# Engineering an antibody Fv against SdhE

An aspartate on a helix of SdhE, the FAD assembly factor from Piscirickettsiaceae, lies where an antibody's heavy chain (HC) and light chain (LC) meet the target together. Other acidic residues and a nonpolar patch lie nearby. All structures and binding changes described here come from computation, not experiment.

Target sequence: MTVESEQQLLQWKRLQFNCRRGNAEVEYLLSSYCHHLNPQNPHHRDQMDDLEALLSESDQTLFEWLLQSDTAESPGLIKIPDAFKPLIQAIRCFNRNMTT

Starting antibody: VH: EVKLVESGGGLVQPGGSRKLSCAASGFTVSDYLMAWVRQAPGKGPEWVAFIDGLVPVTYYADTVTGRFTISRENAKNTLYLEMSSLRSEDTAMYYCARSRSNSPISRALAYWGQGTSVTVSS VL: DVVMTQTPLSLPVSLGDQASISCRSSQSLLLSPRYTLLHWYLQKPGQSPKLLIYKASNRDSGVPDRFSGSGSGTDFTLKISRVEAEDLGVYFCSQTISNSITFGGGTKLEIK

Co-folded model of the target and the binder:
């Protein structure tokens, strides 16, 4: 057990807790994605960092990105940064694109 | 051990076509961002194209859009760059590269092949 | 496109010196707190580029701790605390905040 491995386990537990949101569908999507990450798998370290970055966004931002800004730009919606677009798509499609 | 081996370079006439291959081992190409980066003699790297992981979206530099196509063949664990309408300014060493991790956001290129040279000359 | 500007173009050093290389981007590379999409590469003569620093300050595997990256937003610095012979070559910064990846023009680290 390394210091780095213990830090990843603590990070993962914090991520699971921080997936809690006011909107149940947003919470479900985030939690489903987080659950598939394994803190003992070093290949998942960067994916946990990615999720941590996304979870720093507000509930309203995540609601708009995950549930309302599917493919068409609507007035008043918060723009998804280019760098987040692949992650947002992965989270929205996670259960339909089940992969190992 | 991650390994990337490019092939398919050589001398090509202007207006010609060439298909580059990158044989990958030690990982599954569809799990990572894969990229082609070129470097003209005496110049810095220039990104050419990348293909994202599980949802394979492709992106191209403006200098090659409409002329080059990045693709992968998962059964052979191989990345390709199809080049057409080649110009003298496409002369470069072409590198195959892989992202550091399977993060869909972090696009740092940690693994590089040795490159294959393409020369476009009359 | 995000333009990456490096200074200096050439940095002559003696072995054992401290070296500092600057990179500036035309727009912010900050995606979220502590998540900055700026990377540093070293290219030695006759070799392909090698990743040194990812996300502004994280050393890639096997990179010595004499290399450190810092900065935020649009201004970034790569520092080498004691230059060794294997550190000579051309350093490039690169951004990945946009889908159009771009590199800086390079800084050549060379012997005085």
């Amino acid at each position: 057990m390394t210091v780095e491995s213990e830090q990843q386990l603590l990070q993962w537990k914090r991520l699971q807790f921080n997936c809690r949101r006011g909107n149940a569908e947003v919470e479900y999507l985030l939690s489903s994605y987080c659950h598939h990450l394994n803190p003992q798998n070093p290949h998942h370290r960067d994916q946990m960092d990615d999720l941590e970055a996304l979870l720093s966004e507000s509930d309203q931002t995540l609601f708009e990105w995950l549930l309302q800004s599917d493919t068409a730009e609507s007035p008043g919606l918060i723009k998804i940064p280019d760098a987040f677009k692949p992650l947002i798509q992965a989270i929205r499609c996670f259960n339909r694109n089940m992969t190992t | 051990e991650v390994k990337l081996v490019e092939s398919g370079g050589g001398l090509v006439q202007p207006g010609g076509s060439r298909k580059l291959s990158c044989a990958a081992s030690g990982f599954t190409v569809s799990d990572y961002l894969m990229a082609w980066v070129r470097q003209a003699p005496g110049k810095g790297p220039e990104w050419v194209a990348f293909i994202d992981g599980l949802v394979p979206v492709t992106y191209y530099a403006d200098t090659v859009t409409g002329r080059f196509t990045i693709s992968r063949e998962n059964a052979k664990n191989t990345l390709y760059l199809e080049m057409s309408s080649l110009r003298s300014e496409d002369t470069a060493m072409y590198y195959c590269a892989r992202s550091r991790s399977n993060s869909p956001i972090s696009r740092a290129l940690a693994y590089w092949g040795q490159g294959t040279s393409v020369t476009v000359s009359s | 496109d995000v333009v990456m500007t490096q200074t200096p173009l050439s940095l002559p050093v003696s072995l054992g010196d401290q070296a500092s290389i600057s990179c500036r981007s035309s727009q912010s590379l900050l995606l979220s707190p502590r998540y900055t999409l700026l990377h540093w590469y070293l290219q030695k003569p006759g070799q392909s580029p090698k990743l040194l620093i990812y996300k502004a300050s994280n050393r890639d595997s096997g990179v010595p701790d004499r290399f450190s990256g810092s900065g935020s937003g649009t201004d970034f610095t790569l520092k080498i605390s004691r230059v060794e012979a294997e550190d000579l070559g051309v350093y490039f910064c690169s951004q990945t905040i946009s889908n159009s990846i771009t590199f800086g023009g390079g800084t050549k680290l060379e012997i005085k």

Antibody residues carry HC or LC and are numbered sequentially along each chain; unprefixed residues belong to the target. The central aspartate, Asp50, accepts hydrogen bonds from HC Ser103 in CDR-H3 and LC Tyr35 in CDR-L1. The nonpolar patch comprises Ala83, Phe84, Pro86 and Leu87. Each mutant is made from and compared with the baseline, the best design so far.

## HC Arg100Phe, Ser101Tyr; LC Lys55Gln, Asn99Gly

HC Arg100 forms a salt bridge with Asp46, to which HC Ser101 hydrogen-bonds. LC Lys55 pairs with Asp49, and LC Asn99 rests against Asp82. With these changes, the antibody is predicted to bind far less readily. No reliable complex emerges, plausibly because the acidic helix loses its positively charged partners.

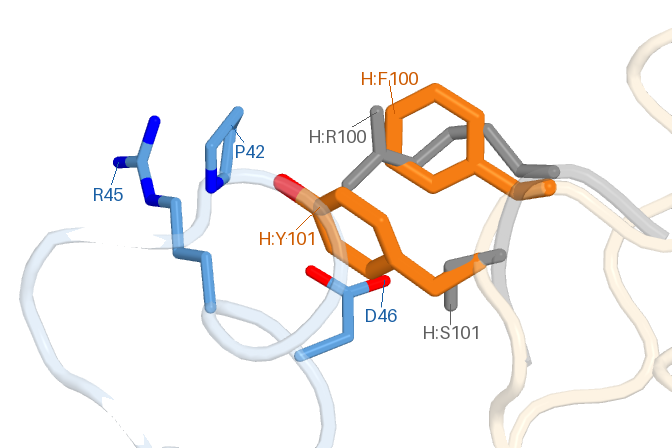
HC Ser101Tyr and Arg100Phe, overlaid on the baseline pose near Arg45 and Asp46, with old side chains gray, new ones orange and target residues blue. These views use one predicted model apiece and draw its polar contacts as dashes; only those that persist from model to model count as bonds in the text.

## HC Leu54Lys, Ser103Asp; LC Tyr35Leu

HC Leu54 has no lasting contact, whereas HC Ser103 and LC Tyr35 hydrogen-bond to Asp50. In the model, this mutant looks like a long step backward, and its position on the target is uncertain. Leucine lacks the hydroxyl that Asp50 accepts, and the new aspartate probably repels the target's own.

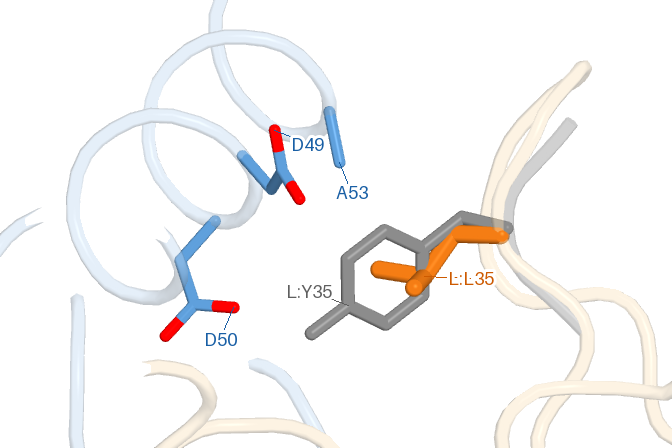
LC Tyr35Leu, overlaid on the baseline pose beside Asp49, Asp50 and Ala53.

## HC Ser103His, Ile105His, Ser106Arg

In CDR-H3, HC Ser103 lies against Asp46 and Asp50, HC Ile105 contacts Asp50, Ala83, Phe84 and Leu87, and HC Ser106 grazes Asp50. The changes seem to hurt predicted binding badly, leaving no dependable binding mode. Histidine may be too large for the serine's place and too polar for the isoleucine's.

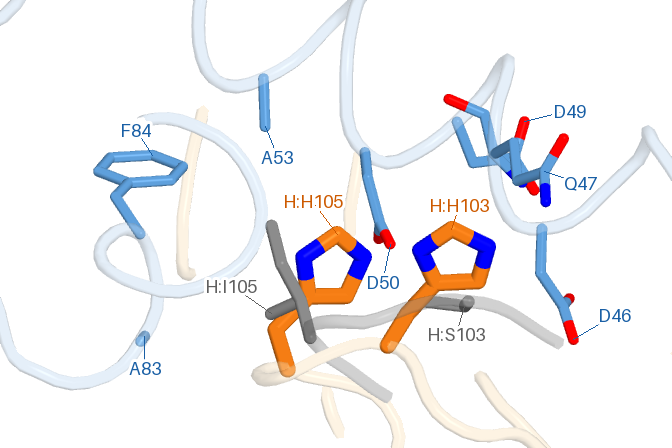
HC Ile105His and Ser103His near Asp46, Asp50, Ala83 and Phe84.

## HC Ile105Leu, Ser106Pro; LC Pro33Asn

HC Ile105 reaches into the nonpolar patch, while HC Ser106 and LC Pro33 only brush Asp50 and Ser56, respectively. The combination weakens predicted binding. HC Leu105 gains a backbone hydrogen bond to Asp50 but misses Leu87, and LC Ser32 shifts from Ala53 toward Glu57 and Phe84. Side-chain shape may matter here, although the new proline could also distort the loop.

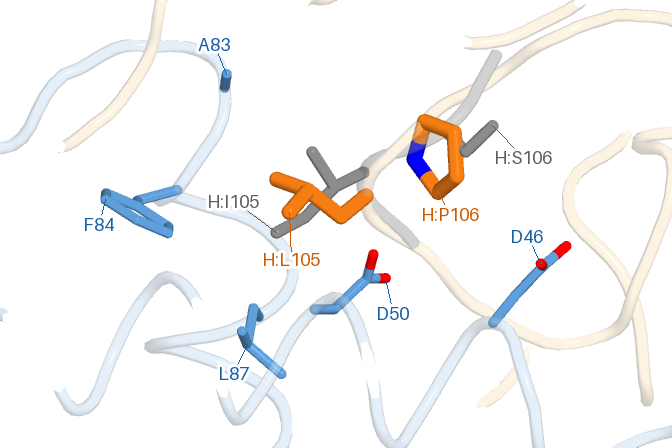
HC Ile105Leu and Ser106Pro with Asp50, Ala83, Phe84 and Leu87.

## HC Ser101Tyr, Asn102Val, Pro104Phe; LC Tyr35Val

HC Ser101, HC Asn102 and LC Tyr35 hydrogen-bond to Asp46, Gln47 and Asp50, respectively, and HC Pro104 covers Pro86 and Leu87. The computed consequence for complex formation is a loss. HC Phe104 extends to Ala90 and bonds to Asp50 through its backbone, but those side-chain hydrogen bonds disappear. The added contacts apparently cannot compensate.

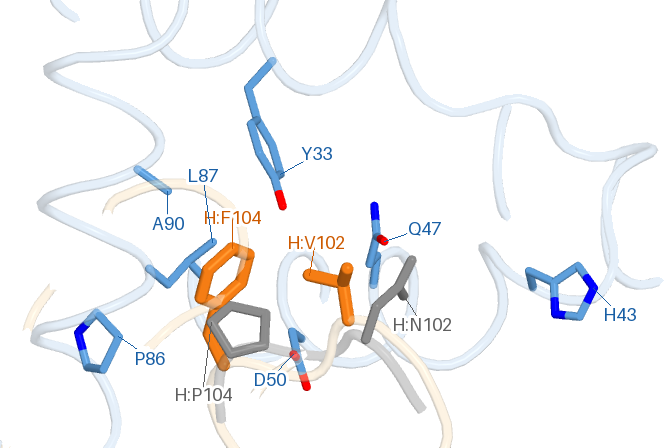
HC Pro104Phe and Asn102Val among Gln47, Asp50, Pro86, Leu87 and Ala90.

## HC Ser101Gly; LC Leu37Ile

HC Ser101 hydrogen-bonds to Asp46, and LC Leu37 lightly touches Ala83. The altered antibody is expected to bind less readily. LC Ile37 behaves much like its predecessor, but HC Gly101 scarcely reaches Asp46, and HC Pro104 slips off Pro86. The missing hydroxyl and a more flexible loop are likely causes.

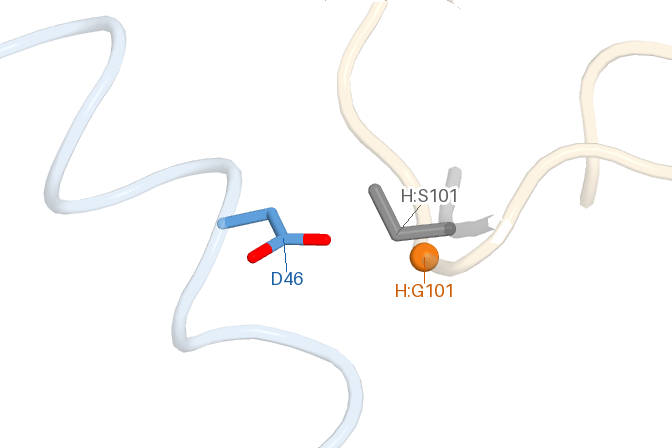
HC Ser101Gly beside Asp46.

## HC Leu54Pro, Asn102Asp; LC Leu31Ser, Asn99Pro

HC Leu54 is free of steady contacts, HC Asn102 bonds to Gln47, LC Leu31 sits on Ala83 and Phe84, and LC Asn99 meets Asp82. This mutant looks like a major setback in the prediction, with no convincing docked structure. Lost nonpolar contact, negative charge near the acidic helix and proline's backbone constraints could each contribute.

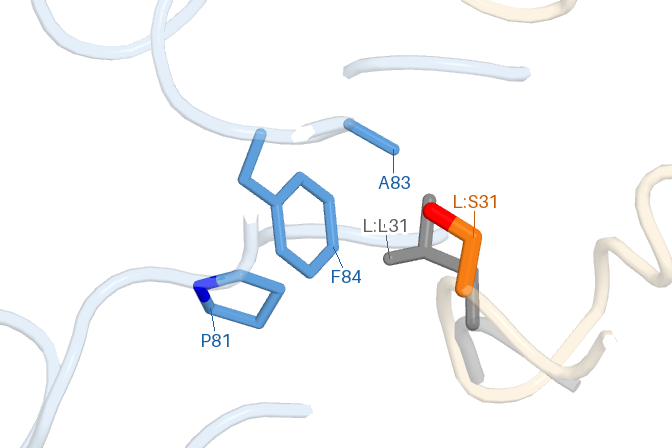
LC Leu31Ser, overlaid on the baseline pose near Pro81, Ala83 and Phe84.

## HC Ser103Arg; LC Ser32Glu, Leu37Gly, Ile97Thr

HC Ser103 bonds to Asp50, and LC Ser32 contacts Ala53. LC Leu37 and LC Ile97 skim Ala83, the latter also Asp82. These changes appear very damaging to modelled binding, and the antibody cannot be placed reliably. Arginine complements the local charge but may not fit, while glutamate adds charge of the same sign as the site.

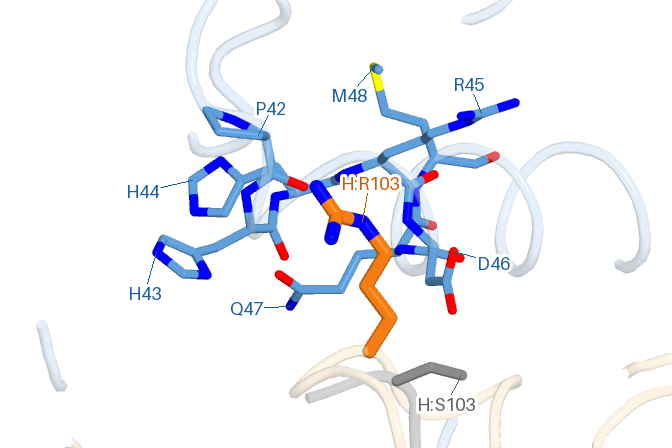
HC Ser103Arg, overlaid on the baseline pose near His43, Asp46 and Gln47.

## HC Ser101Asn, Ser103Phe; LC Leu31Tyr, Lys55Arg

HC Ser101 and HC Ser103 bond to Asp46 and Asp50, respectively; LC Leu31 covers Ala83 and Phe84, and LC Lys55 pairs with Asp49. Together the changes greatly weaken predicted binding. No trustworthy complex forms, and since every replacement is larger, crowding is a reasonable explanation.

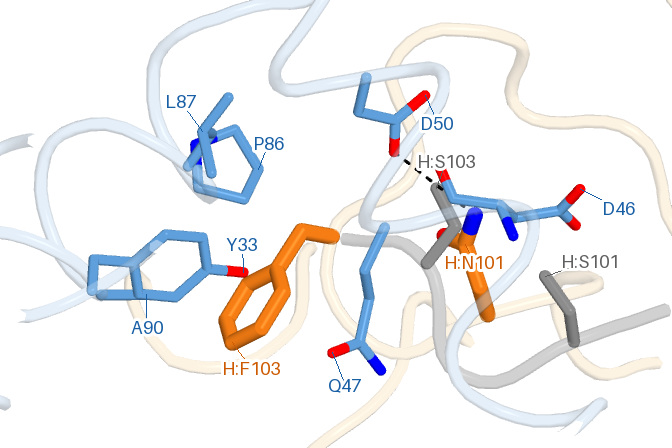
HC Ser103Phe and Ser101Asn near Asp46, Gln47, Asp50 and Leu87.

## LC Ser32Leu, Pro33Tyr

In CDR-L1, LC Ser32 rests on Ala53 and LC Pro33 just reaches Ser56. The predicted effect on complex formation is a large loss, without a well-defined binding mode. The loop may have no room for bulk here, or may need proline to hold its shape.

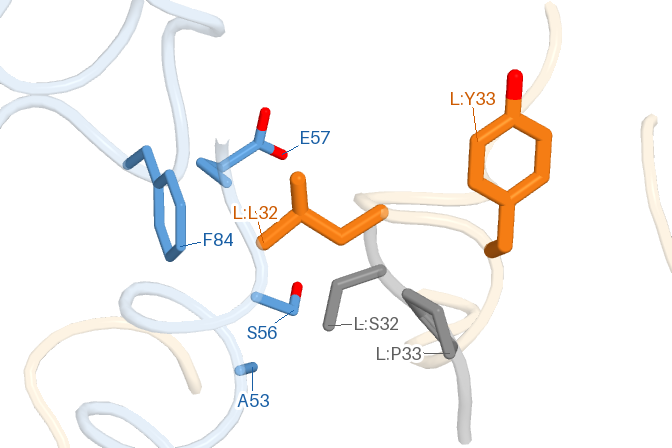
LC Ser32Leu and Pro33Tyr with Ala53, Ser56, Glu57 and Phe84.

## HC Leu54Gln, Val57Phe; LC Ile97Tyr

HC Leu54 and HC Val57, in CDR-H2, make no steady contact, and LC Ile97, in CDR-L3, grazes Asp82 and Ala83. The antibody is now predicted to bind more readily, and this mutant becomes the baseline.

HC Phe57 lies against Pro86 and Gln89, and HC Val55 also reaches Pro86. HC Gln54 brushes Gln47, while LC Tyr97 skims Pro81 through Ala83. Aromatic rings pack well against proline, so the benefit may come from enlarging the interface at its rim.

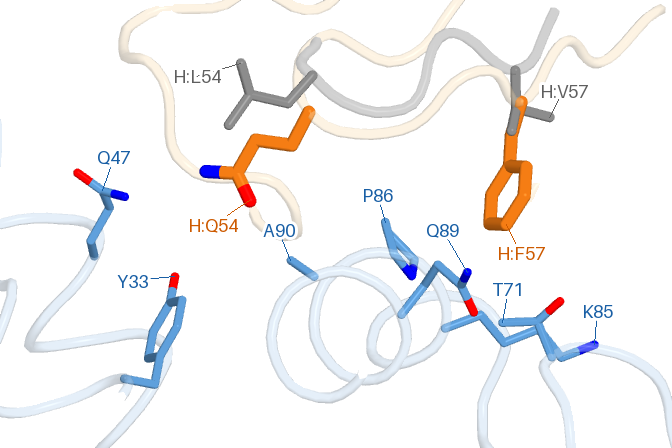
HC Val57Phe and Leu54Gln near Gln47, Pro86 and Gln89.

## HC Asp52Gln, Pro56Asp, Asn102Arg, Pro104Leu

In the new baseline, HC Asp52 contacts Pro86, HC Pro56 has no stable partner, HC Asn102 lies against Gln47, and HC Pro104 covers Pro86 and Leu87. The mutant looks like an improvement in the model, and its changes are kept.

HC Leu104 retains the nonpolar contacts and adds a backbone hydrogen bond to Asp50, which proline, lacking an amide hydrogen, cannot donate. HC Arg102 meets His43, HC Gln54 bonds to Gln47, HC Phe57 moves from Gln89 to Lys85, and LC Tyr97 bonds backbone to backbone with Ala83. These gains presumably outweigh a looser Pro86 contact from HC Gln52 and the loss of the salt bridges from HC Arg100 and LC Lys55.

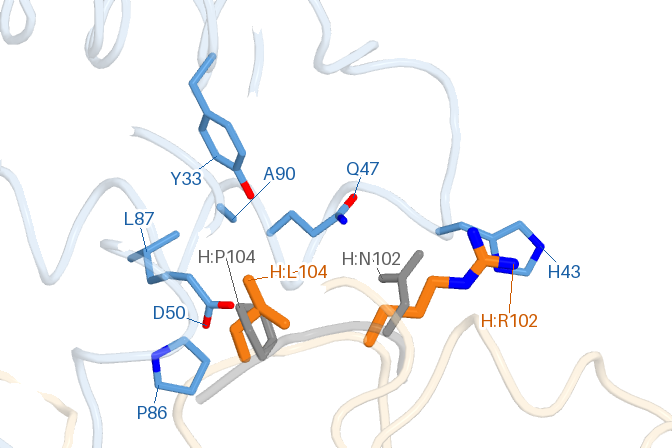
HC Pro104Leu and Asn102Arg with His43, Gln47, Asp50, Pro86 and Leu87.

## HC Val29Phe; LC Arg34Gly

HC Val29, in CDR-H1, has no steady target contact; LC Arg34, in CDR-L1, forms a salt bridge with Glu52. The pair seems to help predicted binding and enters the baseline.

Neither new residue holds the target, so their own contacts do not explain the gain. Elsewhere, HC Arg100 recovers its salt bridge with Asp46, HC Arg102 reaches Gln47, and HC Gln52 settles on Pro86. The loops may simply be better positioned.

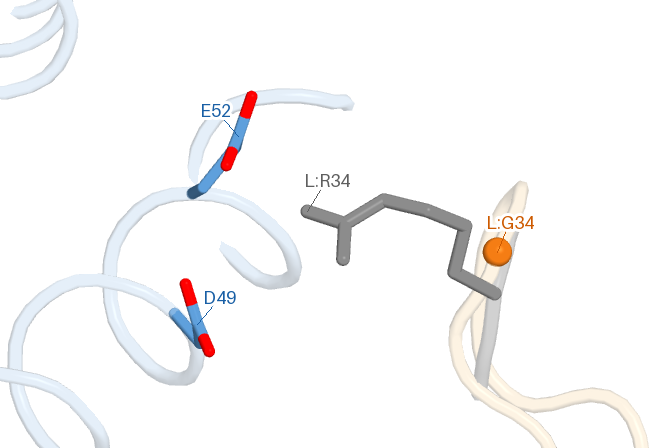
LC Arg34Gly near Asp49 and Glu52.

## HC Asp56Pro, Leu104Pro

HC Asp56 now makes a backbone hydrogen bond to Gln89, as HC Leu104 does to Asp50. Restoring the original prolines weakens computed binding. HC Pro104 still covers Pro86 and Leu87, but these bonds vanish, HC Gln54 loses its bond to Gln47, and HC Phe57 leaves Pro86. Backbone hydrogen bonding therefore seems valuable, though the positions are not tested separately.

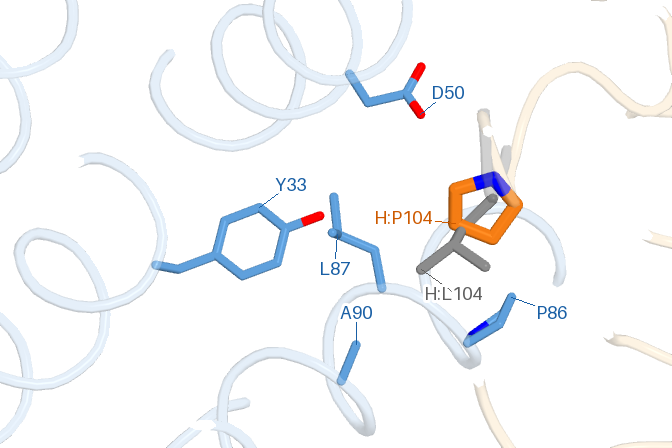
HC Leu104Pro beside Asp50, Pro86 and Leu87.

## HC Phe57Leu, Leu104Gly, Arg107Ile; LC Leu37Tyr

HC Phe57 contacts Lys85 and Pro86, and HC Leu104 contacts Pro86, Leu87 and Asp50. HC Arg107 and LC Leu37 only brush Ala83. For complex formation, the prediction is a severe loss, with no credible docking arrangement. Shrinking the side chains around Pro86 probably uncovers the nonpolar patch.

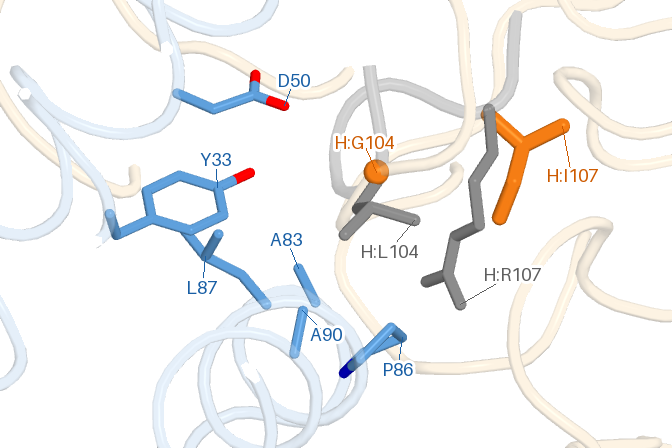
HC Leu104Gly and Arg107Ile, overlaid on the baseline pose near Ala83, Pro86 and Leu87.

## HC Ser101His, Ile105Tyr

HC Ser101 bonds to Asp46, and HC Ile105 spans Asp50, Ala83, Phe84 and Leu87. This antibody is expected to bind much less readily. HC His101 touches Asp46 without a hydrogen bond, and HC Tyr105 trades Phe84 and Leu87 for Ala53. HC Arg102 gains bonds to His43 and Asp46, but the HC Arg100 salt bridge breaks. The rings appear to unseat CDR-H3.

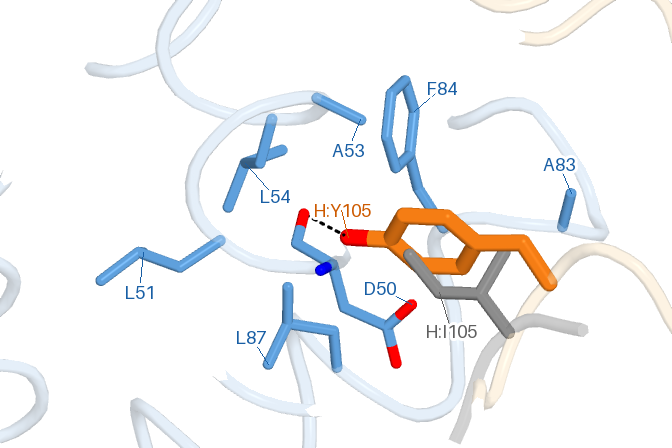
HC Ile105Tyr among Asp50, Ala53, Ala83, Phe84 and Leu87.

## HC Ser101Met, Arg102His

HC Ser101 donates its hydrogen bond to Asp46, while HC Arg102 lies along His43 and Gln47. The modelled mutant looks like a step backward. HC His102 preserves those contacts, but HC Met101 merely leans on Asp46, and HC Arg100 again loses its salt bridge. Weaker polar pairing with Asp46 is the likely cost.

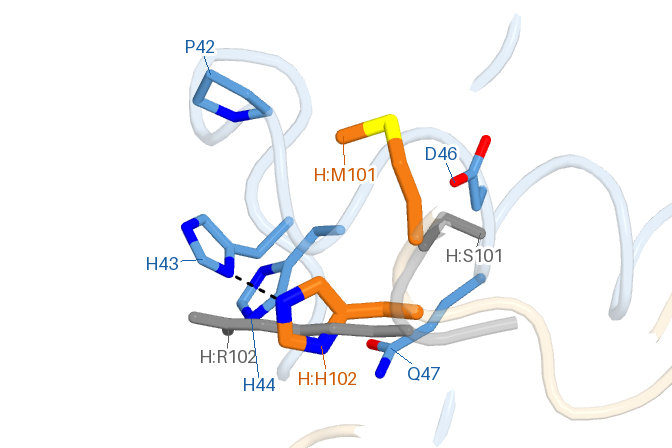
HC Arg102His and Ser101Met near His43, Asp46 and Gln47.

## HC Phe57Gly, Ser101Tyr, Leu104Met; LC Leu31Ser

HC Phe57 and HC Leu104 flank Pro86, HC Ser101 bonds to Asp46, and LC Leu31 covers Pro81, Ala83 and Phe84. The changes seem to hurt predicted binding severely, and no reliable structure of the complex results. Stripping nonpolar contact from both chains while displacing the serine hydroxyl probably leaves too little support.

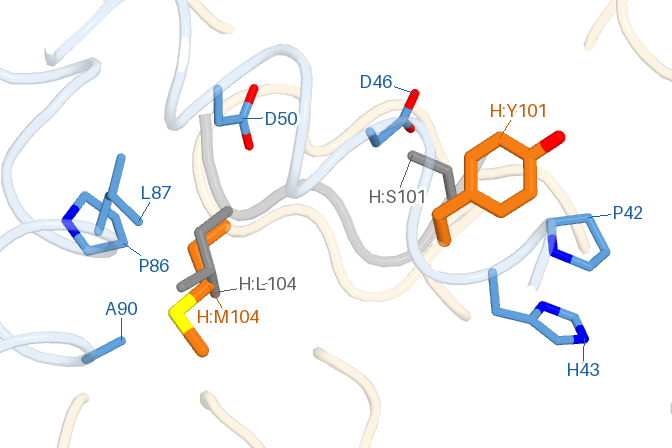
HC Leu104Met and Ser101Tyr, overlaid on the baseline pose near Asp46, Asp50, Pro86 and Leu87.

## The resulting design

The best design is the baseline established by HC Val29Phe and LC Arg34Gly. It also carries HC Asp52Gln, Leu54Gln, Pro56Asp, Val57Phe, Asn102Arg and Pro104Leu, with LC Ile97Tyr. It is predicted to bind far better than the starting antibody, through a confidently modelled interface that includes the LC Lys55 salt bridge with Asp49.

Final antibody: VH: EVKLVESGGGLVQPGGSRKLSCAASGFTFSDYLMAWVRQAPGKGPEWVAFIQGQVDFTYYADTVTGRFTISRENAKNTLYLEMSSLRSEDTAMYYCARSRSRSLISRALAYWGQGTSVTVSS VL: DVVMTQTPLSLPVSLGDQASISCRSSQSLLLSPGYTLLHWYLQKPGQSPKLLIYKASNRDSGVPDRFSGSGSGTDFTLKISRVEAEDLGVYFCSQTYSNSITFGGGTKLEIK

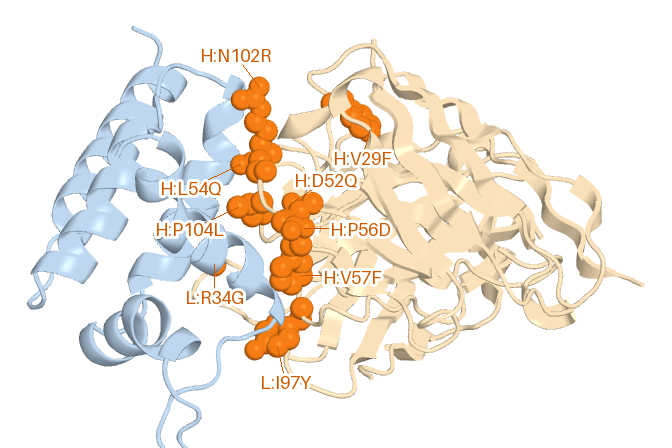
The whole final complex, with the target pale blue, the antibody pale orange and side chains that differ from the start as orange spheres.

## What SdhE wants from a binder

Along the acidic helix, the predictions favor well-placed hydrogen-bond donors and positive charge. Asp46 takes HC Arg100 and HC Ser101, and Asp49 takes LC Lys55. Asp50 takes the hydroxyls of HC Ser103 and LC Tyr35 and the backbone of HC Leu104. The Glu52 salt bridge appears dispensable.

On the nonpolar patch, they favor HC Ile105 and LC Leu31 over Ala83 and Phe84, HC Leu104 over Pro86 and Leu87, and aromatic HC Phe57 beside Pro86. At the rim, HC Gln54 and HC Arg102 suit Gln47, while CDR-L3 hydrogen-bonds to Asp82 and Ala83.

They disfavor replacing the serines at HC 101 and 103, rings at HC 105, the pair of prolines at HC 56 and 104, added negative charge facing the acidic helix, and smaller side chains over the nonpolar patch. Because every mutant combines changes, these preferences remain inferences, strongest where different mutants agree.